# Fitting a nanobody to the loops and strands of GfaB

A protein surface that mixes exposed backbone, charged groups and small nonpolar patches poses a problem of compensation: a binder must make up for the water it displaces from each. The site considered here, on the bacterial glutathione-dependent formaldehyde-activating enzyme GfaB, presents this mixture across loops, strands and a short stretch of helix. The binder is a nanobody of 124 residues.

Target sequence: MIKQVGDTVIKATHFASCHCGAVVLELSLPNGIENPRRCDCSICRRKGAIVGSVPLAGIKILKGENVLKLYEFNTKTAKHYFCSICGIYTHHQRRSNPHEYGYNIGCLEGVNPFDLENVPTNDGVNHPADR

Starting nanobody: EVQLVESGGGVVQPGGSLRLSCAASGFTFSKLFLYWYRQAAGIERELIASIYPSGVTNYVDSVKGRFTISRDNSENTMYLQMNSLRAEDTGLYYCTALLRELNSRGLSYLSEYWGQGTLVTVSS

In silico complex, binder last:
């Protein structure tokens, strides 16, 4: 778990936004950033995001619910959300754990995900859920 | 020193109109994301309209075609023109602002501000 990135302390209630600002999320991060990771599966390598994990109750949409769009594919078990104005992926309901959201760490207020060290890459190409 | 002040609330008959105003001080107004919320008794606050720094607007379905949000950056004021008012539009109307700024390292951060609200009553 990560409680500080660069000079930015991760707040127990932390804002996240897309690039254009139209979508604003409130994240519950009482233990900071949990499970920071990359994934190399087909959609994740195209998004290029470093993601963290929260319970479903850990994301509240404060602004822009009507400009968030859902993308689903194949079995439609994973639910990926992005801003329809600027295209930024903000969060997704995980296929492998549908009781969790993944969220784009690059959307966290004051956080540059390139300041993170030792971010593991999950093997999404051979992941059983992708088979 | 940072303030949002609503005005223009009042009592109006069904089918009538009101124009709410929200005066902002202590901000760079042109950078604000601006919103109207309303709250009926016993119900959670509902976001009903938004206007972005770009001028893009959004509305919930219950007010589309009846309400118009606008901003005048020269007067540091946001408006809500409410037409064809209905009894279910009765409530406390809040002006809110979201300010997005860059810190010295170029990272963005957000600050949220709320007014105290202005009451709208639609009654026969």
């Amino acid at each position: 778990m990560i409680k500080q990135v660069g000079d930015t302390v991760i707040k127990a209630t932390h804002f996240a936004s897309c690039h254009c600002g139209a979508v604003v999320l409130e994240l519950s991060l009482p233990n900071g950033i949990e499970n920071p990771r990359r994934c190399d599966c087909s959609i994740c390598r195209r998004k290029g995001a470093i993601v963290g994990s929260v319970p479903l109750a850990g994301i509240k949409i404060l602004k822009g619910e009507n400009v968030l769009k859902l993308y689903e594919f194949n079995t439609k078990t994973a639910k990926h959300y992005f801003c329809s104005i600027c295209g930024i992926y903000t969060h997704h309901q995980r296929r492998s754990n549908p009781h969790e959201y993944g969220y784009n760490i690059g959307c966290l207020e004051g956080v540059n995900p390139f300041d993170l060290e030792n971010v593991p890459t999950n093997d999404g190409v051979n992941h059983p859920a992708d088979r | 020193e940072v303030q949002l002040v609503e005005s223009g609330g009042g009592v109006v008959q069904p089918g009538g109109s009101l124009r709410l105003s929200c005066a902002a001080s202590g901000f760079t107004f042109s950078k604000l994301f601006l919103y109207w919320y309303r709250q009926a008794a016993g119900i959670e606050r509902e976001l009903i309209a938004s206007i972005y720094p770009s001028g893009v607007t959004n509305y919930v379905d219950s007010v589309k075609g009846r309400f118009t949000i606008s901003r005048d950056n020269s007067e540091n004021t946001m408006y809500l023109q409410m037409n064809s008012l209905r009894a279910e539009d009765t409530g406390l109307y809040y002006c809110t602002a979201l300010l997005r700024e860059l810190n010295s390292r170029g990272l963005s951060y957000l600050s949220e501000y709320w007014g105290q609200g202005t009451l709208v009553t639609v009654s026969s």

All complexes are computed models, and the binding outcomes are predictions drawn from them rather than measurements. Numbering runs sequentially along each chain and follows no antibody convention. Each mutant is made from, and compared with, the working design, meaning the best sequence up to that point.

## 1. N58T/E112F

Binder Asn58, in CDR2, rests against target Asn66, while Glu112, in CDR3, forms a salt bridge with target Lys63. When introduced into this binder, N58T/E112F improves predicted binding, and the mutant becomes the working design.

Thr58 only grazes target Asn66, whereas Phe112 lies against target Phe15 and Lys63. Binder Arg100 and Tyr109 also gain contact with target Gly21 and Gly110, respectively. Burying an aromatic ring may be worth more than an exposed ion pair, although the two mutations are not tested apart.

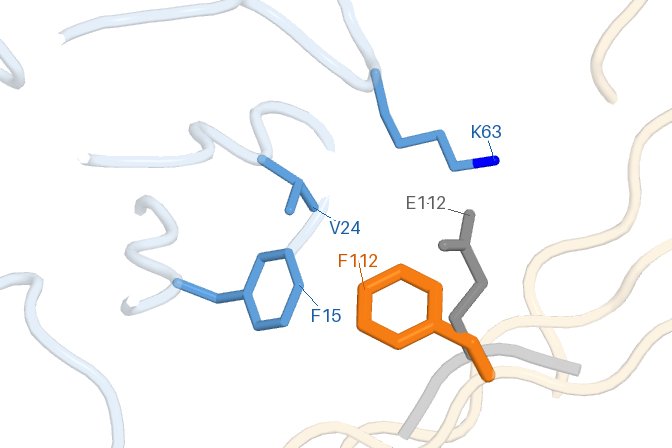
E112F, with the old side chain in gray, the new one in orange, and target Phe15, Val24 and Lys63 in blue. Each close-up shows one of several predicted models, with close polar atoms joined by dashes; the text counts only contacts that most of the models share.

## 2. L107R

Leu107 of CDR3 sits against target loop residues Gly110 and Asn112. The L107R mutant, set against the working design, is predicted to be a far weaker binder and is dropped.

The model no longer places the nanobody reliably. Arginine is probably too long, or too costly to strip of water, for a position so close to the target backbone.

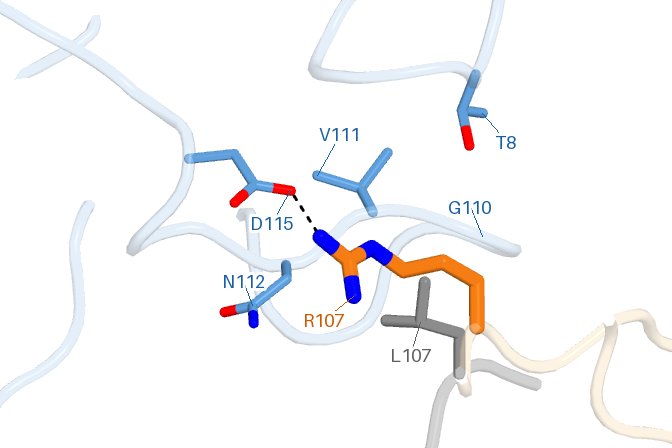
L107R beside target Gly110, Val111, Asn112 and Asp115.

## 3. T58H/R100Q

Binder Thr58 brushes target Asn66, and Arg100 of CDR3 hydrogen-bonds to the backbone of target His19 while leaning on target Gly21. T58H/R100Q, when placed in the working design, shifts predicted binding very unfavorably and is not kept.

No dependable complex emerges. Glutamine may be a poor substitute for a charged hydrogen-bond donor, but the bulkier His58 could also be responsible.

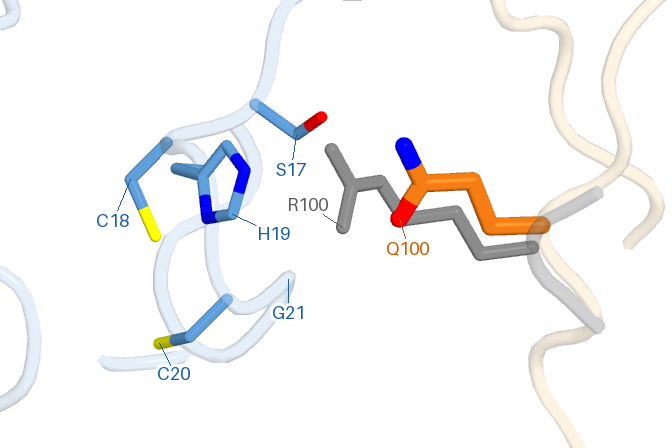
R100Q near target Ser17 through Gly21, with the mutant laid onto the earlier design's pose.

## 4. L98W/L110V

In CDR3, Leu98 lightly touches target Val24, and Leu110 meets target Glu109 through packing and a backbone hydrogen bond. From what the model says, L98W/L110V likely diminishes binding greatly, so both leucines stay.

The mutant's placement is uncertain. Tryptophan may crowd the interface, and the shorter, β-branched valine may disturb the loop's fit.

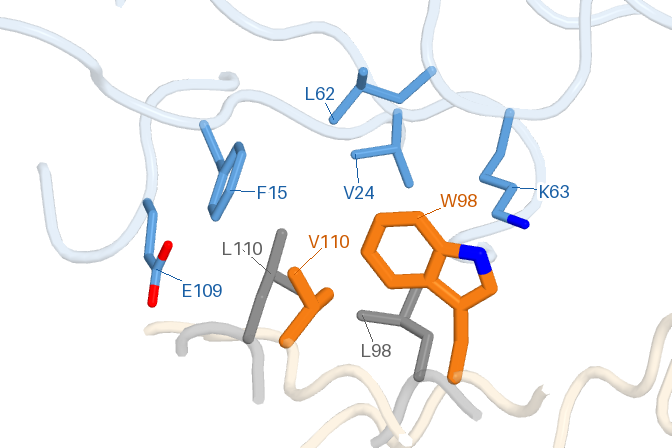
L98W/L110V with target Phe15, Val24, Lys63 and Glu109.

## 5. T58N/S108D

Binder Thr58 lies just within reach of target Asn66, and Ser108 of CDR3 shares a backbone-to-backbone hydrogen bond with target Gly110. As a variant of the working design, T58N/S108D is a much weaker binder in the prediction and is set aside.

It has no well-defined bound position. The earlier contacts do not explain this, since Asn58 is accommodated in the starting complex and aspartate retains the backbone groups of serine. The cost may depend on the combination or on the surrounding sequence.

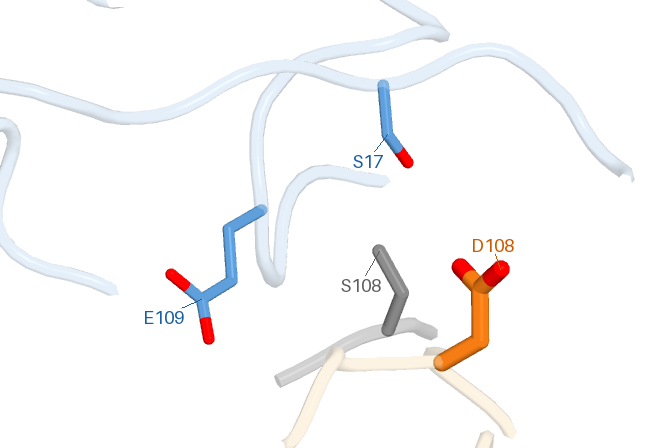
S108D beside target Ser17 and Glu109.

## 6. Y52H/S108G

Tyr52 of CDR2 covers target Ala22 and Ile85, while binder Ser108 pairs with the backbone of target Gly110. Compared with the working design, Y52H/S108G produces far looser predicted binding and is discarded.

The model settles on no clear arrangement. The smaller, more polar histidine may cover the nonpolar patch poorly, and glycine may make CDR3 too flexible.

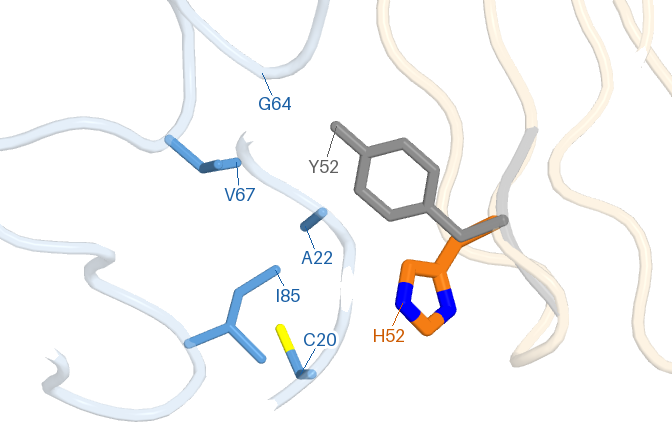
Y52H near target Ala22, Val67 and Ile85, with the mutant superimposed on the earlier design's pose.

## 7. Y35D/R105L

Tyr35 of CDR1 lies along target Lys63, and Arg105 of CDR3 forms a salt bridge with target Asp115. When introduced into this binder, Y35D/R105L is predicted to impair binding severely, and the working design stands.

No reliable contacts can be assigned. Aspartate might attract the lysine but lacks tyrosine's broad face, and leucine cannot form an ion pair. Either loss could account for the result.

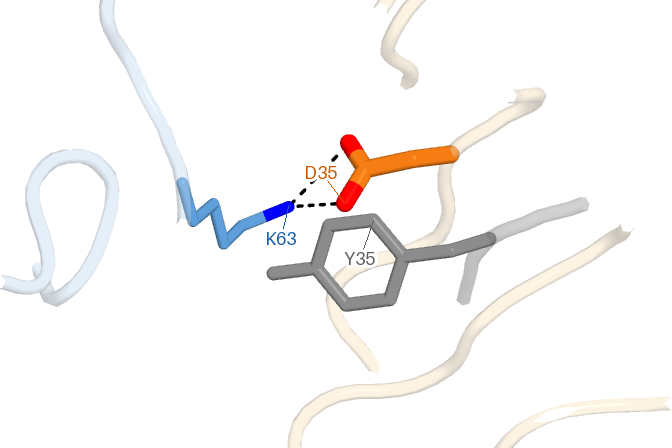
Y35D next to target Lys63.

## 8. Y109R

Tyr109 of CDR3 rests on target Glu109 and Gly110. The Y109R mutant, set against the working design, is a roughly equivalent binder in the model and is not adopted.

Arg109 makes only glancing contact with target Glu109. The ring therefore seems dispensable, or its loss may be offset by a positive charge near the glutamate.

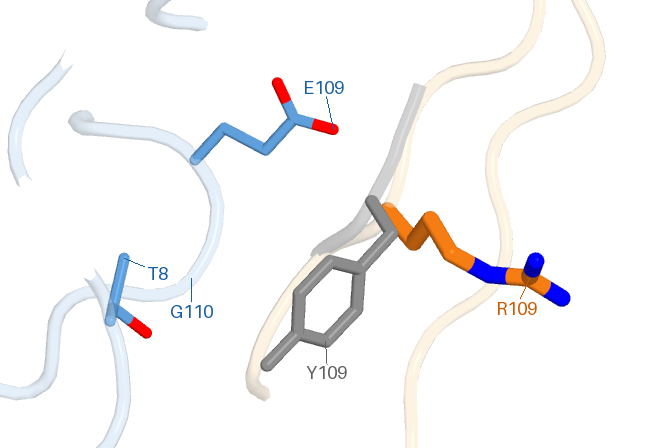
Y109R with target Thr8, Glu109 and Gly110.

## 9. R100K

Binder Arg100 hydrogen-bonds to the backbone of target His19 and touches target Gly21. R100K, when placed in the working design, shifts computed binding favorably and is carried forward.

Lys100 hydrogen-bonds to target Ser17 and to the backbone of target Cys18 and His19, and binder Phe33 gains contact with target Ala22. The charge is unchanged, so shape is the likely reason: a compact ammonium group may fit among this loop's oxygen atoms better than a flat guanidinium group.

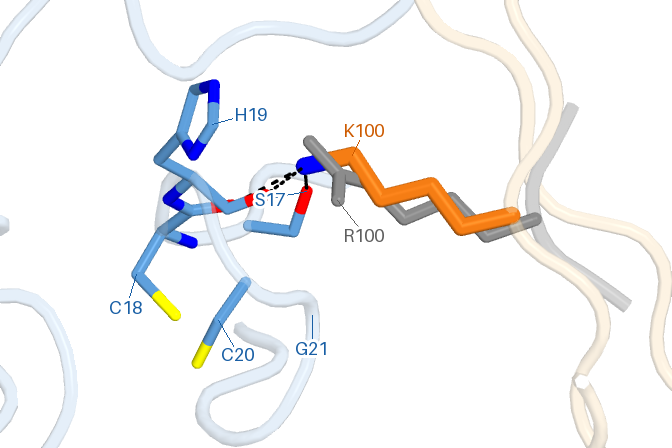
R100K at target Ser17, Cys18, His19, Cys20 and Gly21.

## 10. L107R/Y109S

Binder Leu107 contacts target Gly110 and Asn112, while binder Tyr109 now makes a backbone hydrogen bond with target Glu109 and rests on target Gly110. From what the model says, L107R/Y109S likely diminishes binding sharply, and neither mutation is kept.

The bound arrangement is unresolved. Because L107R alone has a similar effect in mutant 2, the arginine is the probable cause, and little can be concluded about serine.

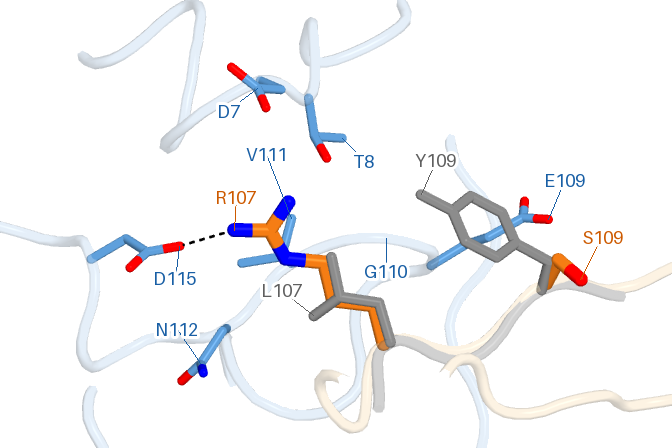
L107R/Y109S with target Glu109, Gly110, Asn112 and Asp115.

## 11. L107N/Y109K

The same binder residues change: Leu107, against target Gly110 and Asn112, and Tyr109, against target Glu109 and Gly110. As a variant of the working design, L107N/Y109K is predicted to be a stronger binder and takes its place.

Asn107 keeps the contact with target Gly110, and Lys109 just reaches target Glu109. Elsewhere, binder Phe33 meets target Cys20, and binder Arg105 regains its salt bridge with target Asp115. The sparser local contacts do not explain the gain, which may reflect a small repositioning or lysine's attraction to an acidic neighborhood.

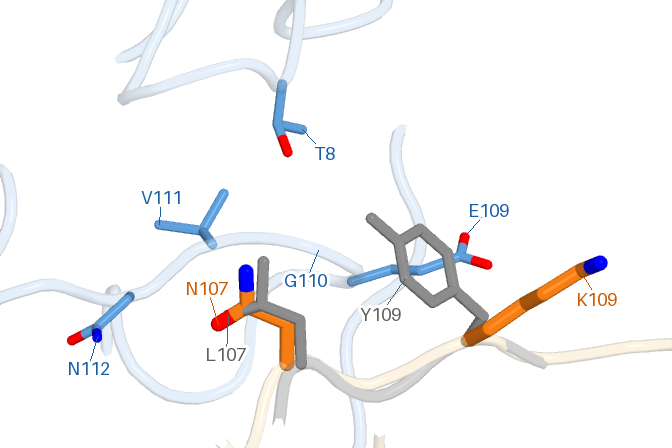
L107N/Y109K along target Glu109, Gly110, Val111 and Asn112.

## 12. Y52H/T58V

Binder Tyr52 now spans target Ala22, Val67 and Ile85, and Thr58 sits against target Asn66. Compared with the working design, Y52H/T58V produces much looser modeled binding and is rejected.

The nanobody cannot be placed with confidence. Both His52 mutants fare badly, suggesting that this patch prefers tyrosine. Each carries a second mutation, however, and here valine removes a hydroxyl beside a polar amide.

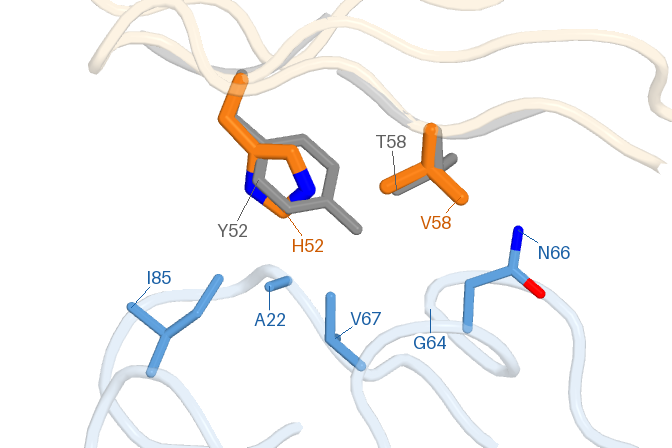
Y52H/T58V near target Ala22, Asn66, Val67 and Ile85, with the mutant laid onto the earlier design's pose.

## 13. F33T/T58N

Phe33 of CDR1 lies across target Cys20, Gly21 and Ala22, and binder Thr58 contacts target Asn66. When introduced into this binder, F33T/T58N greatly impairs predicted binding and is not retained.

No trustworthy complex results. Threonine probably cannot cover the loop as a flat ring does. T58N also appears in mutant 5, though, and may contribute to both losses.

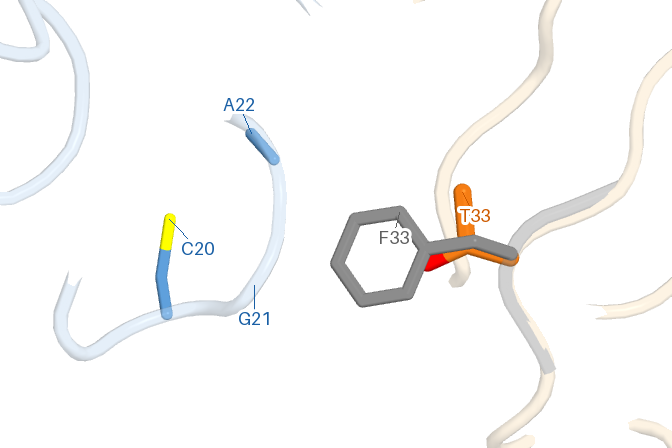
F33T by target Cys20, Gly21 and Ala22, with the mutant overlaid on the earlier design's pose.

## 14. Y59F/K100L

Tyr59 of CDR2 makes a backbone hydrogen bond with target Asn66, and binder Lys100 bonds to target Ser17, Cys18 and His19. The Y59F/K100L mutant, set against the working design, is expected to bind far more weakly and is dropped.

Its position on the target is indeterminate. Y59F removes only a hydroxyl, whereas K100L leaves a polar loop facing a hydrocarbon, making the latter the likelier cause.

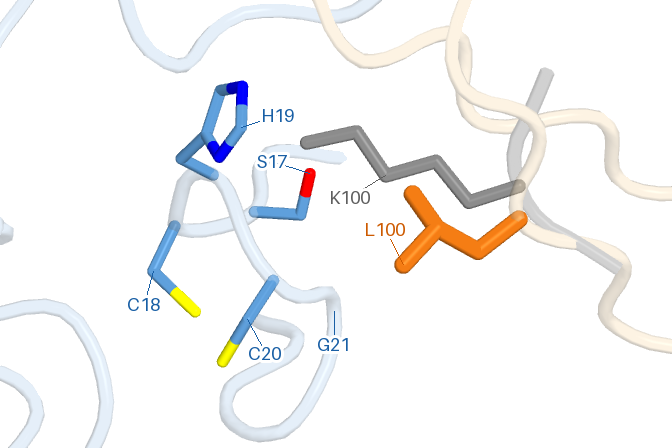
K100L at the target segment from Ser17 to Gly21.

## 15. N107H

Binder Asn107 rests against target Gly110. N107H, when placed in the working design, shifts predicted binding very unfavorably, so asparagine stays.

His107 still touches target Gly110, but the salt bridge between binder Arg105 and target Asp115 disappears. The rigid ring may displace the neighboring part of CDR3, which would show how a residue can keep its own contact yet disturb another.

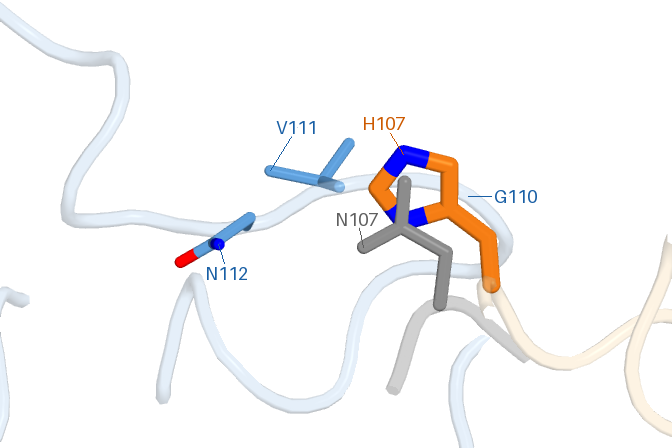
N107H beside target Gly110, Val111 and Asn112.

## 16. R105N

Binder Arg105 pairs with target Asp115. From what the model says, R105N likely diminishes binding by a wide margin, and arginine is retained.

Asn105 makes no persistent contact with the target. This single mutation suggests that the position needs reach and positive charge, both of which asparagine lacks.

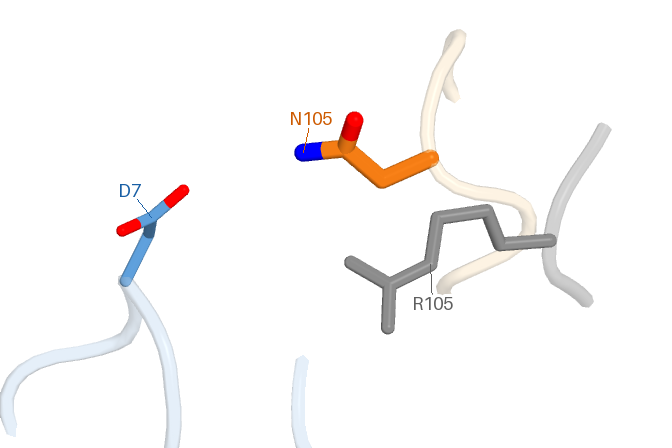
R105N near target Asp7, with the old binder laid onto the new pose.

## 17. N107L/S108D

Binder Asn107 and Ser108 both meet target Gly110, the first by packing and the second by a hydrogen bond between backbones. As a variant of the working design, N107L/S108D is a stronger binder in the prediction and is carried forward.

Leu107 reaches target Gly110 and Asn112, and Asp108 preserves the backbone bond. Binder Lys100 gains contact with target Gly21 but loses its bond to target Ser17, while binder Phe33 and Tyr52 lose touch with target Cys20 and Val67, respectively. Leucine's fuller packing may help, but neither mutation is isolated. Aspartate is evidently acceptable here, so mutant 5 may reflect Asn58 or its different background.

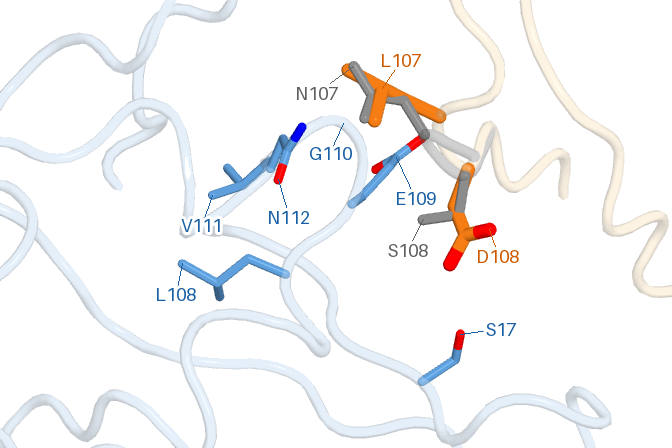
N107L/S108D with target Ser17, Glu109, Gly110 and Asn112.

## 18. F33Q/T96W

Binder Phe33 covers target Gly21 and Ala22, and Thr96 of CDR3 lies at the fringe of target Lys63. Compared with the working design, F33Q/T96W produces far looser predicted binding and is discarded.

The model offers no reliable placement. This second unfavorable replacement of Phe33 is consistent with a need for the ring, although crowding by tryptophan could also explain it.

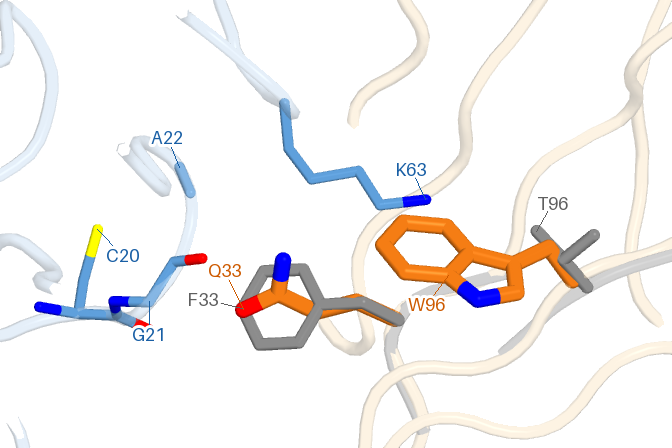
F33Q/T96W near target Gly21, Ala22 and Lys63, with the mutant superimposed on the earlier design's pose.

## What GfaB asks of a binder

Mutant 17 is the best design overall. It differs from the start by N58T/R100K/S108D/Y109K/E112F and is predicted to bind far better, with a confidently modeled interface.

Final nanobody: EVQLVESGGGVVQPGGSLRLSCAASGFTFSKLFLYWYRQAAGIERELIASIYPSGVTTYVDSVKGRFTISRDNSENTMYLQMNSLRAEDTGLYYCTALLKELNSRGLDKLSFYWGQGTLVTVSS

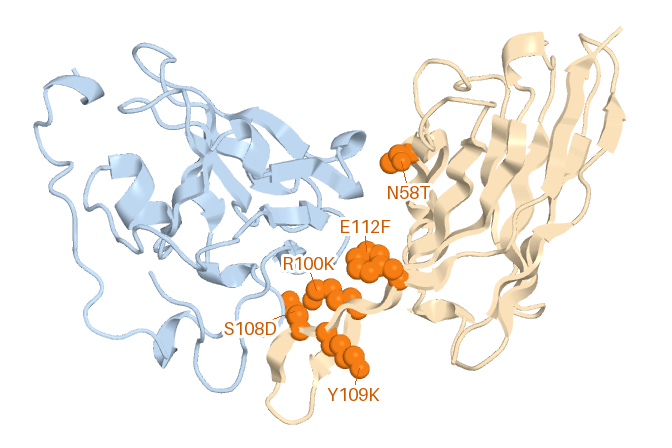
The final complex, with the target in pale blue, the binder in pale orange and the side chains that differ from the start as orange spheres.

The predictions favor aromatic cover for the target's nonpolar surfaces. Binder Phe33 lies on target Gly21 and Ala22, Tyr52 on target Ala22 and Ile85, and Phe112 on target Phe15, Val24 and Lys63. That lysine also packs against binder Tyr35 and hydrogen-bonds to framework Tyr37. Nearby, binder Thr58 and Tyr59 engage target Asn66. Where these positions are varied, the evidence comes from paired mutations, so their individual weights remain uncertain.

Single mutations give firmer support to positive side chains at binder positions 100 and 105. Lysine is preferred to arginine at 100, facing the backbone around target His19. Arg105 reaches a target carboxylate, which is Asp115 in earlier models and Asp7 in the final one.

Along target Glu109 and Gly110, binder residues 108 and 110 supply backbone hydrogen bonds. Binder position 107 accepts leucine or asparagine, and 109 accepts tyrosine, arginine or lysine. The predictions argue against arginine or histidine at 107 and against a short neutral residue at 105. More tentatively, they disfavor removing the charge at 100, replacing the rings at 33, 35 and 52 with smaller polar groups, and introducing tryptophan at 96 or 98.